The target was a bacterial protein with a VOC (vicinal oxygen chelate) domain, and the binder was a nanobody. The site lay across two helices and the neighbouring loops and strands, where hydrophobic side chains mixed with acidic ones. All structures and effects on binding described here were computed, and none was measured.

Target sequence: MKITSIDHVQLAMPSGRELDAEFFYSEVLGMSVVPKPEALQRRGGRWFKSGTAQIHLGVDSGFTAVKKAHPGIVVEGFDELVERLKSFNINFVLDDEIPQLRRMYVEDPFGNRIEIIDQRSLSDLPY

Starting nanobody: QVQLVESGGGLVQPGRSLRLSCAASGYNFNNFPRAWYRQAPGKQRELVASILSSGRTEYADSVKGRFTISRDNGKNTVYLQMNSLKPEDTAVYYCNVGYLNYWGQGTQVTVSS

Predicted complex (target, then binder):
């Protein structure tokens, strides 16, 4: 048997803020909104896809953002995304503690931490 | 100091119209979503209408065809045109700046004969 990929990452969000999710994941990050299965539409939330990457925002009525847990997503055009975040006046933190790895942290509207990794820098790592 | 100030609420008869305004100051919100929410006594706050910087809009099913959200980026202001008002529309209406999550103080709308 063999695990082949991660199909998606589920993150939580408060009810009624689906357009805020769409703003961040679609307008800012450039992901596409994808339809939820009809059976799940009453739960609220939004699903997003870019290439093989998929992030699901699910409504949790008791939502509190988790301090440590976060997805790491790989991006092509990292510098372009940095400039896009600046143009939207969205805060991010560049991390250079690993000299060959280029990455940043940003928060979505709900306080979920998102790690964004420059695809080009991954080829320089032993793992 | 960011301020959001709603205006245009009041008491109206069923079938009439009101236009709400939300003037923002202390920051330029042109790139951010703007929204109207409402809360009736004893009920949860609910989304009424929202508008993205791209102009894309969404409406609650209960107000589709009757309410229209619009924005004037030159005045940093968002509007809610409320037509064919019903008693069920009675609530405090709040404006919101998406992502940044700023809220106004609210304006009362009462629809009653």
């Amino acid at each position: 048997m063999k695990i082949t990929s991660i199909d998606h990452v589920q993150l939580a969000m408060p009810s009624g803020r689906e357009l805020d999710a769409e703003f961040f994941y679609s307008e800012v990050l450039g992901m596409s909104v994808v339809p939820k299965p009809e059976a799940l539409q009453r739960r609220g939330g939004r699903w997003f896809k870019s290439g093989t990457a998929q992030i699901h925002l699910g409504v949790d009525s008791g939502f509190t953002a988790v301090k440590k847990a976060h997805p790491g997503i790989v991006v092509e055009g990292f510098d372009e995304l940095v400039e896009r975040l600046k143009s939207f006046n969205i805060n991010f933190v560049l991390d250079d503690e690993i000299p060959q790895l280029r990455r940043m942290y940003v928060e979505d509207p709900f306080g979920n931490r998102i790690e964004i990794i420059d695809q080009r820098s991954l080829s320089d790592l032993p793992y | 100091q960011v301020q959001l100030v709603e205006s245009g609420g009041g008491l109206v008869q069923p079938g009439r119209s009101l236009r709400l305004s939300c003037a923002a100051s202390g920051y330029n919100f042109n790139n951010f979503p703007r929204a109207w929410y409402r809360q009736a006594p004893g009920k949860q706050r609910e989304l009424v209408a929202s508008i993205l910087s791209s102009g894309r809009t969404e409406y609650a099913d209960s107000v589709k065809g009757r309410f229209t959200i619009s924005r004037d980026n030159g005045k940093n202001t968002v509007y809610l045109q409320m037509n064919s008002l019903k008693p069920e529309d009675t609530a405090v209406y709040y404006c919101n700046v998406g992502y940044l999550n700023y809220w106004g103080q609210g304006t009362q709308v009462t629809v009653s004969s």

Residues are numbered sequentially along each chain, without an antibody numbering scheme. In the starting model, the nanobody's CDR1 lay against the target's Phe23 and Phe88, its CDR2 met Leu19, Glu22, Glu27 and Arg46, and its CDR3 reached toward Phe24 and Pro109. This design served as the current lead until a variant displaced it.

The first variant changed serine 53 to valine in CDR2 and was predicted to fall far below the current lead. Serine had hydrogen-bonded to the target's Glu27, whereas the variant could not be placed on the target with confidence. A branched, nonpolar side chain may be a poor neighbour for that carboxylate.

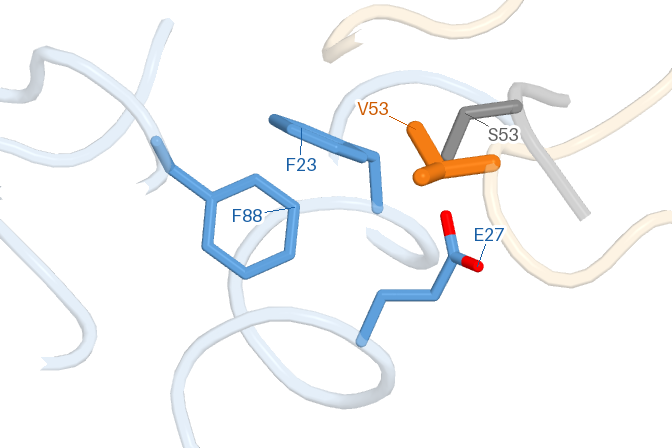
Serine 53 to valine near the target's Phe23, Glu27 and Phe88, with the old side chain in gray, the new one in orange and target residues in blue. The close-ups each come from a single predicted structure, whose polar contacts are dashed; the text follows the consensus of the predictions, so the two can differ.

The binder with arginine 56 changed to serine was predicted to underperform the current lead by a wide margin. This CDR2 arginine had packed against the target's Glu22 and formed a salt bridge with it. With serine, no reliable binding geometry emerged, probably because it has neither the reach nor the charge for that pairing.

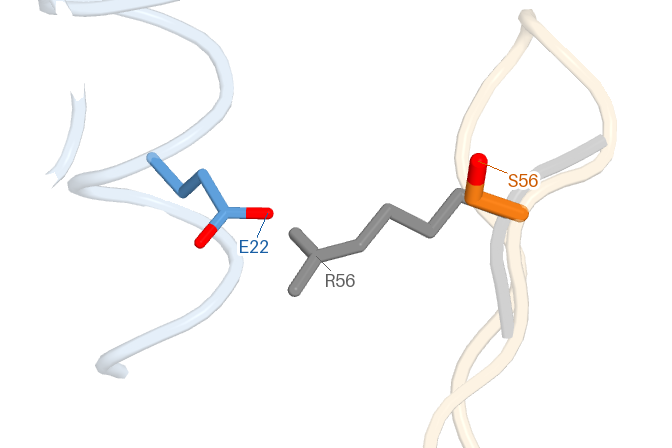
Arginine 56 to serine, overlaid on the earlier design's pose beside the target's Glu22.

When serine 53 to lysine and leucine 100 to isoleucine were introduced together, the predicted complex was tighter, and this variant became the current lead. Lys53 gave up the hydrogen bond to the target's Glu27 and only grazed that residue, while position 100, in CDR3, made no consistent contact before or after. The binder's Glu58 also came close to the like-charged Glu18 of the target. These contacts did not explain the gain, and neither change could be credited alone. Still, the serine's hydrogen bond was evidently dispensable, and a flexible cation may suit this acidic spot better than valine.

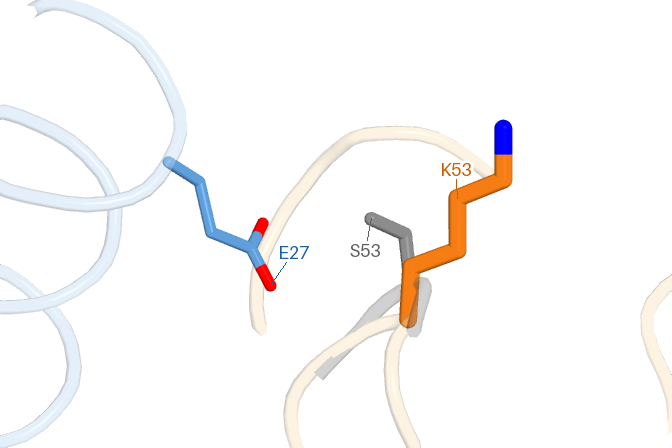
Serine 53 to lysine beside the target's Glu27.

Grafting glutamate 58 to glutamine onto the current lead left its predicted grip about the same, so the change was set aside. This CDR2 glutamate had packed on the target's Leu19 and formed a salt bridge with Arg46, but it also sat near the negative Glu18. Glutamine kept the packing and hydrogen-bonded to Glu18 and the Leu19 backbone. Losing the salt bridge may have cancelled the benefit of the new bonds and the relieved repulsion.

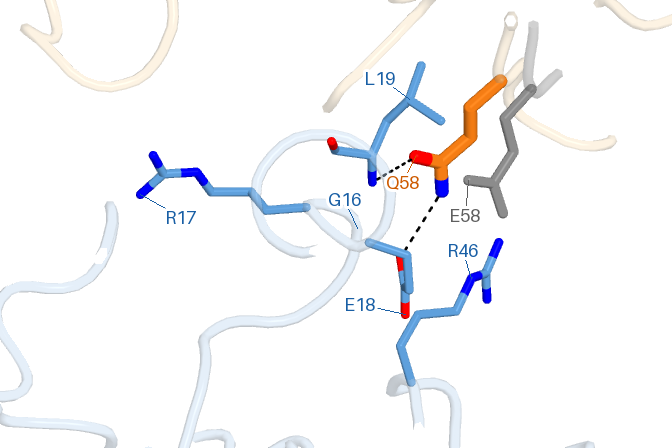
Glutamate 58 to glutamine near the target's Glu18, Leu19 and Arg46.

Versus the current lead, proline 33 to leucine in CDR1 was predicted to bind better, and it was carried forward. Proline had touched only the target's Phe23, while leucine also reached Leu19 and Asp20, plausibly covering more of the helix. Elsewhere, the binder's Phe32 gained packing on Phe88, Tyr99 gained packing on Glu107, and Glu58 bonded to the Leu19 backbone. The binder's Asn31 and Ser54 lost their hydrogen bonds to the Ser87 backbone and Glu27, respectively, a cost the added contacts apparently outweighed.

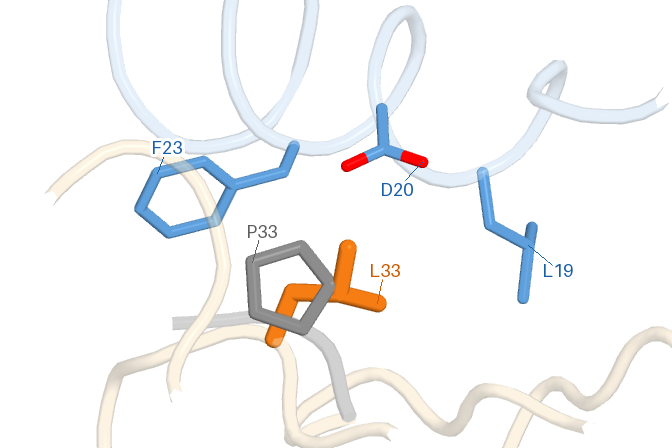
Proline 33 to leucine against the target's Leu19, Asp20 and Phe23.

The next variant, serine 50 to phenylalanine in CDR2, stood far below the current lead in predicted binding. Serine had only brushed the target's Leu19, and with phenylalanine the model found no dependable pose. A light contact need not mean spare room, and the ring was probably too bulky.

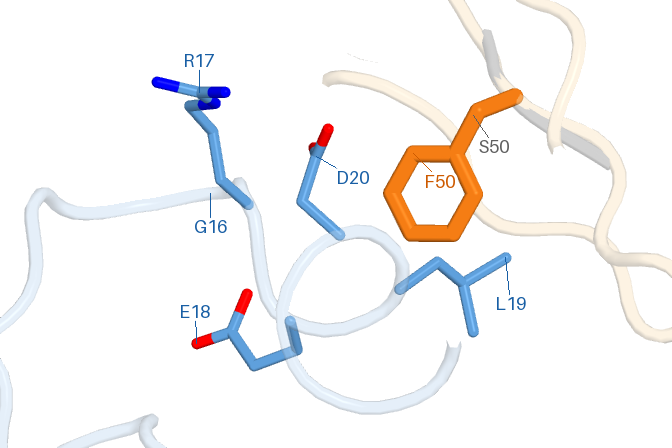
Serine 50 to phenylalanine, overlaid on the earlier design's pose near the target's Glu18, Leu19 and Asp20.

The binder with tyrosine 99 changed to tryptophan was expected to bind far less well than the current lead. This CDR3 tyrosine nestled among the target's Phe23, Phe24, Ile90, Glu107, Asp108 and Pro109, and hydrogen-bonded to the Glu107 backbone. Tryptophan touched the same residues but lost the bond, suggesting that the pocket needed a ring of the right shape with a well-placed polar group.

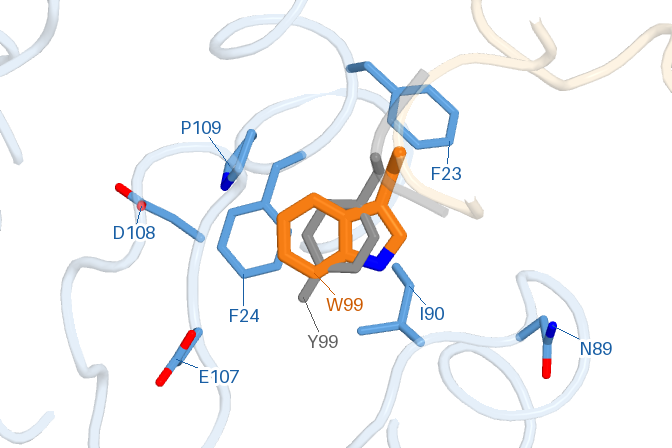
Tyrosine 99 to tryptophan among the target's Phe23, Phe24, Ile90, Glu107, Asp108 and Pro109.

When tyrosine 99 to arginine was introduced instead, the predicted complex was far weaker. Tyrosine's packing and backbone bond gave way to an uncertain placement of the whole binder. Despite the acidic residues nearby, much of this pocket was hydrophobic and probably ill-suited to a flexible, charged side chain.

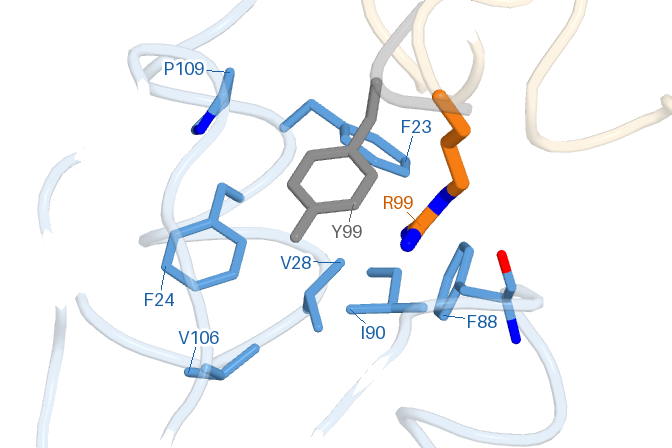
Tyrosine 99 to arginine, overlaid on the earlier design's pose among the target's Phe23, Phe24, Ile90 and Pro109.

Grafting leucine 52 to isoleucine and arginine 56 to asparagine onto the current lead greatly loosened its modelled grip. In CDR2, Leu52 had packed on the target's Leu19 and Phe23, whereas isoleucine touched Leu19 and Glu22. Asn56 replaced the salt bridge to Glu22 with a hydrogen bond, though it also removed a positive charge from beside the target's Arg46. Either change could have been responsible, but the result agreed with the earlier cost of removing Arg56.

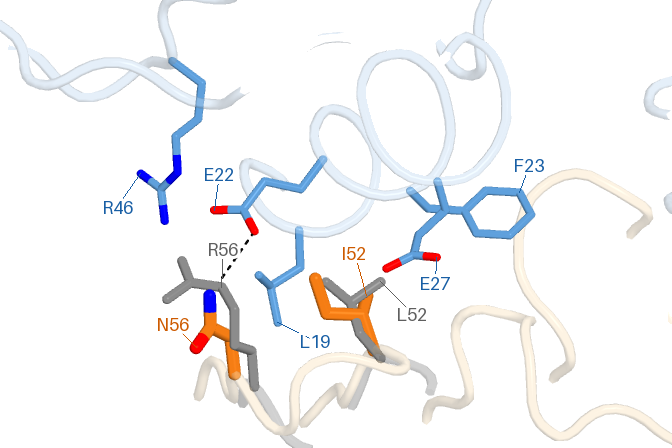
Leucine 52 to isoleucine and arginine 56 to asparagine near the target's Leu19, Glu22, Phe23 and Arg46.

Versus the current lead, leucine 52 to tyrosine combined with threonine 57 to valine was predicted to bind much worse. Leu52 had rested on the target's Leu19 and Phe23, and its CDR2 neighbour Thr57 had scarcely reached Leu19. The variant had no trustworthy pose. Tyrosine may have crowded the helix, although its effect could not be separated from the valine's.

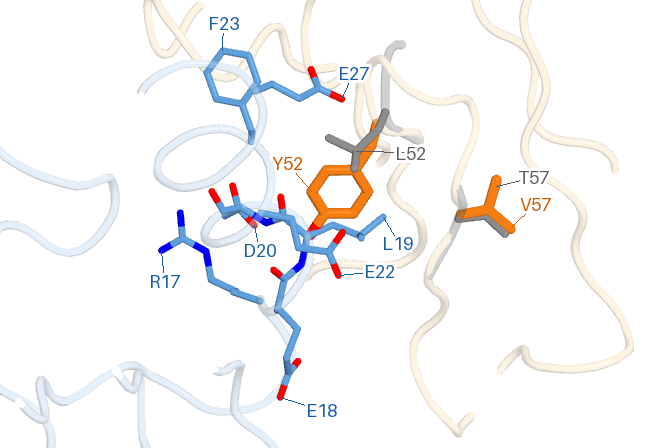
Leucine 52 to tyrosine and threonine 57 to valine, overlaid on the earlier design's pose near the target's Leu19, Glu22 and Phe23.

Changing asparagine 31 to leucine in CDR1 gave a variant that trailed far behind the current lead in predicted binding. Asparagine had packed on the target's Phe88, so a hydrophobic replacement was chemically reasonable, yet the variant could not be docked with confidence. The contacts did not explain this, though asparagine may have helped shape the loop.

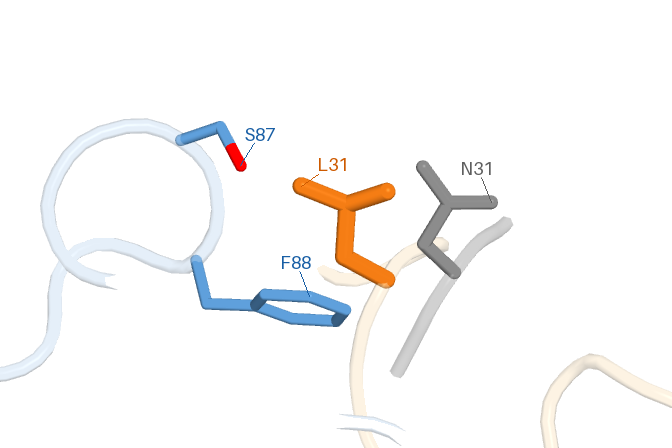
Asparagine 31 to leucine beside the target's Ser87 and Phe88.

The binder with glutamate 58 changed to glutamine, now alongside Leu33, was predicted to outbind the current lead and took its place. In this background, glutamate had no salt bridge to the target's Arg46. It packed on Glu18 and Leu19 and bonded to the Leu19 backbone, with its charge still near that of Glu18. Glutamine kept the Leu19 contacts and hydrogen-bonded to both the side chain and backbone of Glu18. With no salt bridge left to sacrifice, removing the repulsion probably became a net gain. A change that makes no difference in one design can be worth retesting after its surroundings shift.

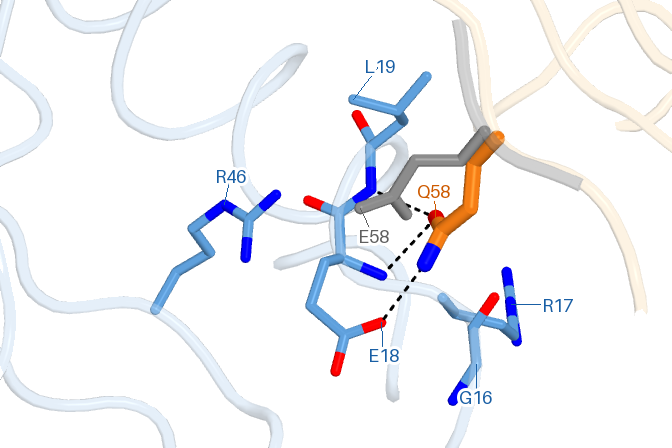
Glutamate 58 to glutamine in the Leu33 background, near the target's Glu18, Leu19 and Arg46.

When leucine 52 to valine and tyrosine 99 to histidine were introduced together, the computed complex was much weaker. Leu52 by then touched the target's Leu19, Glu22 and Phe23, of which valine retained only Leu19. Histidine preserved the backbone bond to Glu107 and most of tyrosine's contacts, but no longer packed on Glu107. The binder's Lys53 gained packing and a salt bridge with Glu27, which did not rescue the variant. Both smaller side chains may have fitted less snugly, and their shares of the loss were unknown.

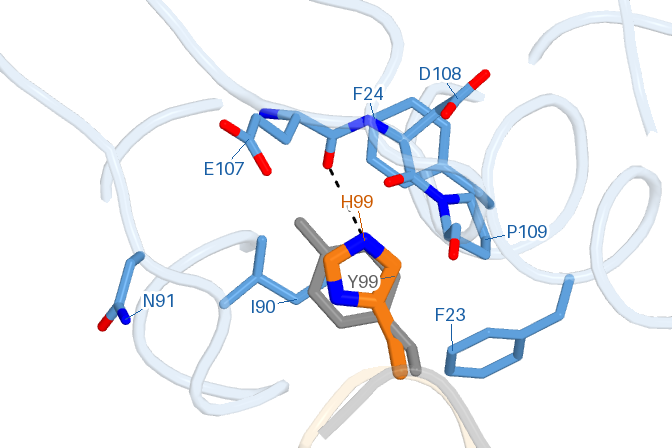
Tyrosine 99 to histidine among the target's Phe23, Phe24, Ile90, Glu107, Asp108 and Pro109.

Grafting phenylalanine 32 to isoleucine onto the current lead sharply loosened its predicted hold. The CDR1 ring had packed on the target's Phe23 and Phe88, while isoleucine made no lasting contact. The binder's Tyr27 also lost a hydrogen bond to the Ser87 backbone, and Leu33 came away from Leu19. The ring seemed both to bridge the two helices and to hold its own loop in position.

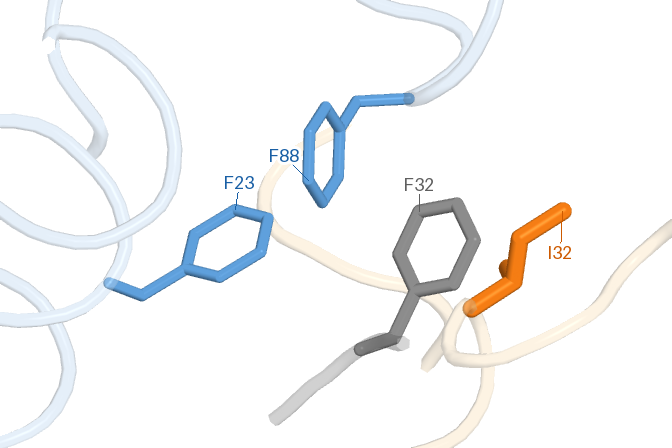
Phenylalanine 32 to isoleucine near the target's Phe23 and Phe88.

Versus the current lead, leucine 52 to asparagine was predicted to bind worse. Leucine's packing on the target's Leu19, Glu22 and Phe23 dwindled to glancing contacts with Leu19 and Glu22. The binder's Lys53 again gained packing and a salt bridge with Glu27 without making up the loss. As the only variant to alter position 52 alone, it gave the clearest sign that hydrophobic packing mattered there.

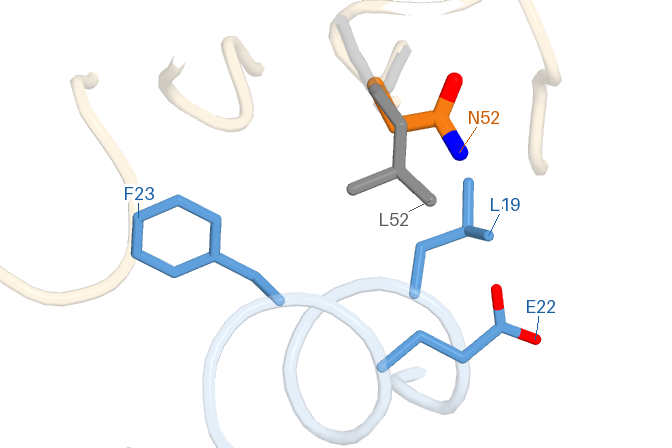
Leucine 52 to asparagine near the target's Leu19, Glu22 and Phe23.

Changing leucine 33 to phenylalanine put the variant far below the current lead in predicted binding. The ring kept leucine's contacts with the target's Asp20 and Phe23 but lost Leu19, and the neighbouring binder residue Phe32 no longer packed on Phe23. Since leucine had improved on proline, this position apparently rewarded extra reach only until bulk began to displace a neighbour.

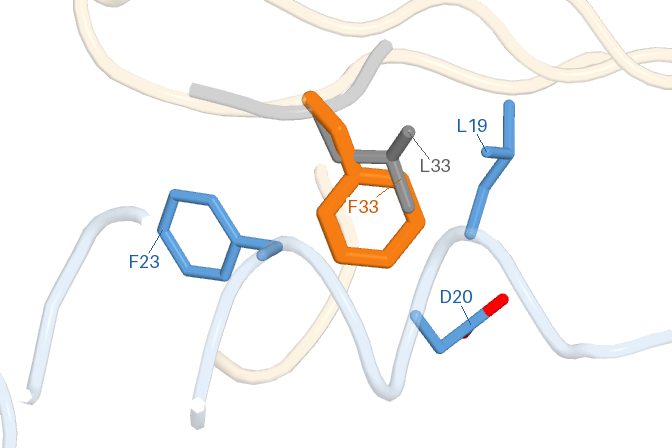
Leucine 33 to phenylalanine near the target's Leu19, Asp20 and Phe23.

The best design overall combined proline 33 to leucine, serine 53 to lysine, glutamate 58 to glutamine and leucine 100 to isoleucine. It was predicted to bind far better than the starting nanobody, and its interface was modelled with confidence.

Final nanobody: QVQLVESGGGLVQPGRSLRLSCAASGYNFNNFLRAWYRQAPGKQRELVASILKSGRTQYADSVKGRFTISRDNGKNTVYLQMNSLKPEDTAVYYCNVGYINYWGQGTQVTVSS

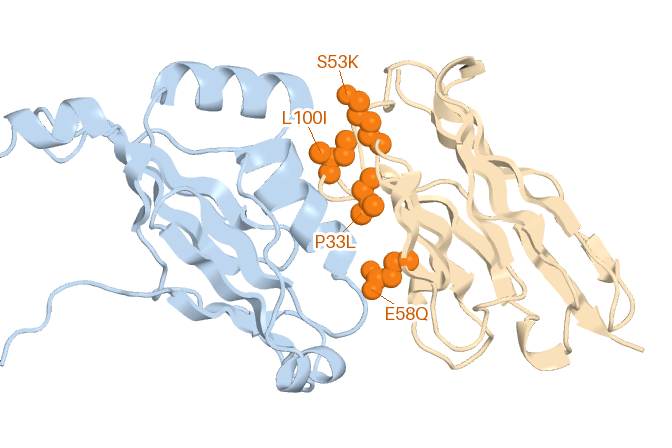
The whole final complex, with the target in pale blue, the binder in pale orange and the side chains that differ from the start as orange spheres.

The predictions favored a binder that gathered well-fitted hydrophobic side chains around the target's Leu19 and Phe23. Leucines at binder positions 33 and 52 covered both residues, phenylalanine at 32 linked Phe23 to Phe88, and tyrosine at 99 occupied the pocket by Phe24, Ile90 and Pro109 while bonding to the Glu107 backbone. Around this core, they favored arginine at 56 to pair with the target's Glu22, a neutral amide at 58 beside Glu18 once the salt bridge to Arg46 was gone, and asparagine at 31 against Phe88. Lys53 and Ile100, the latter packing on the target's Asn89 in the final model, were supported only as a pair.

The predictions argued against bulky rings at binder positions 33 and 50, valine at 53, leucine at 31 and a short polar residue at 52. They also disfavored giving up the ring at 32, the long positive side chain at 56 or the tyrosine at 99. Throughout, they favored side chains that fitted their place on the target over those that were merely larger or more hydrophobic.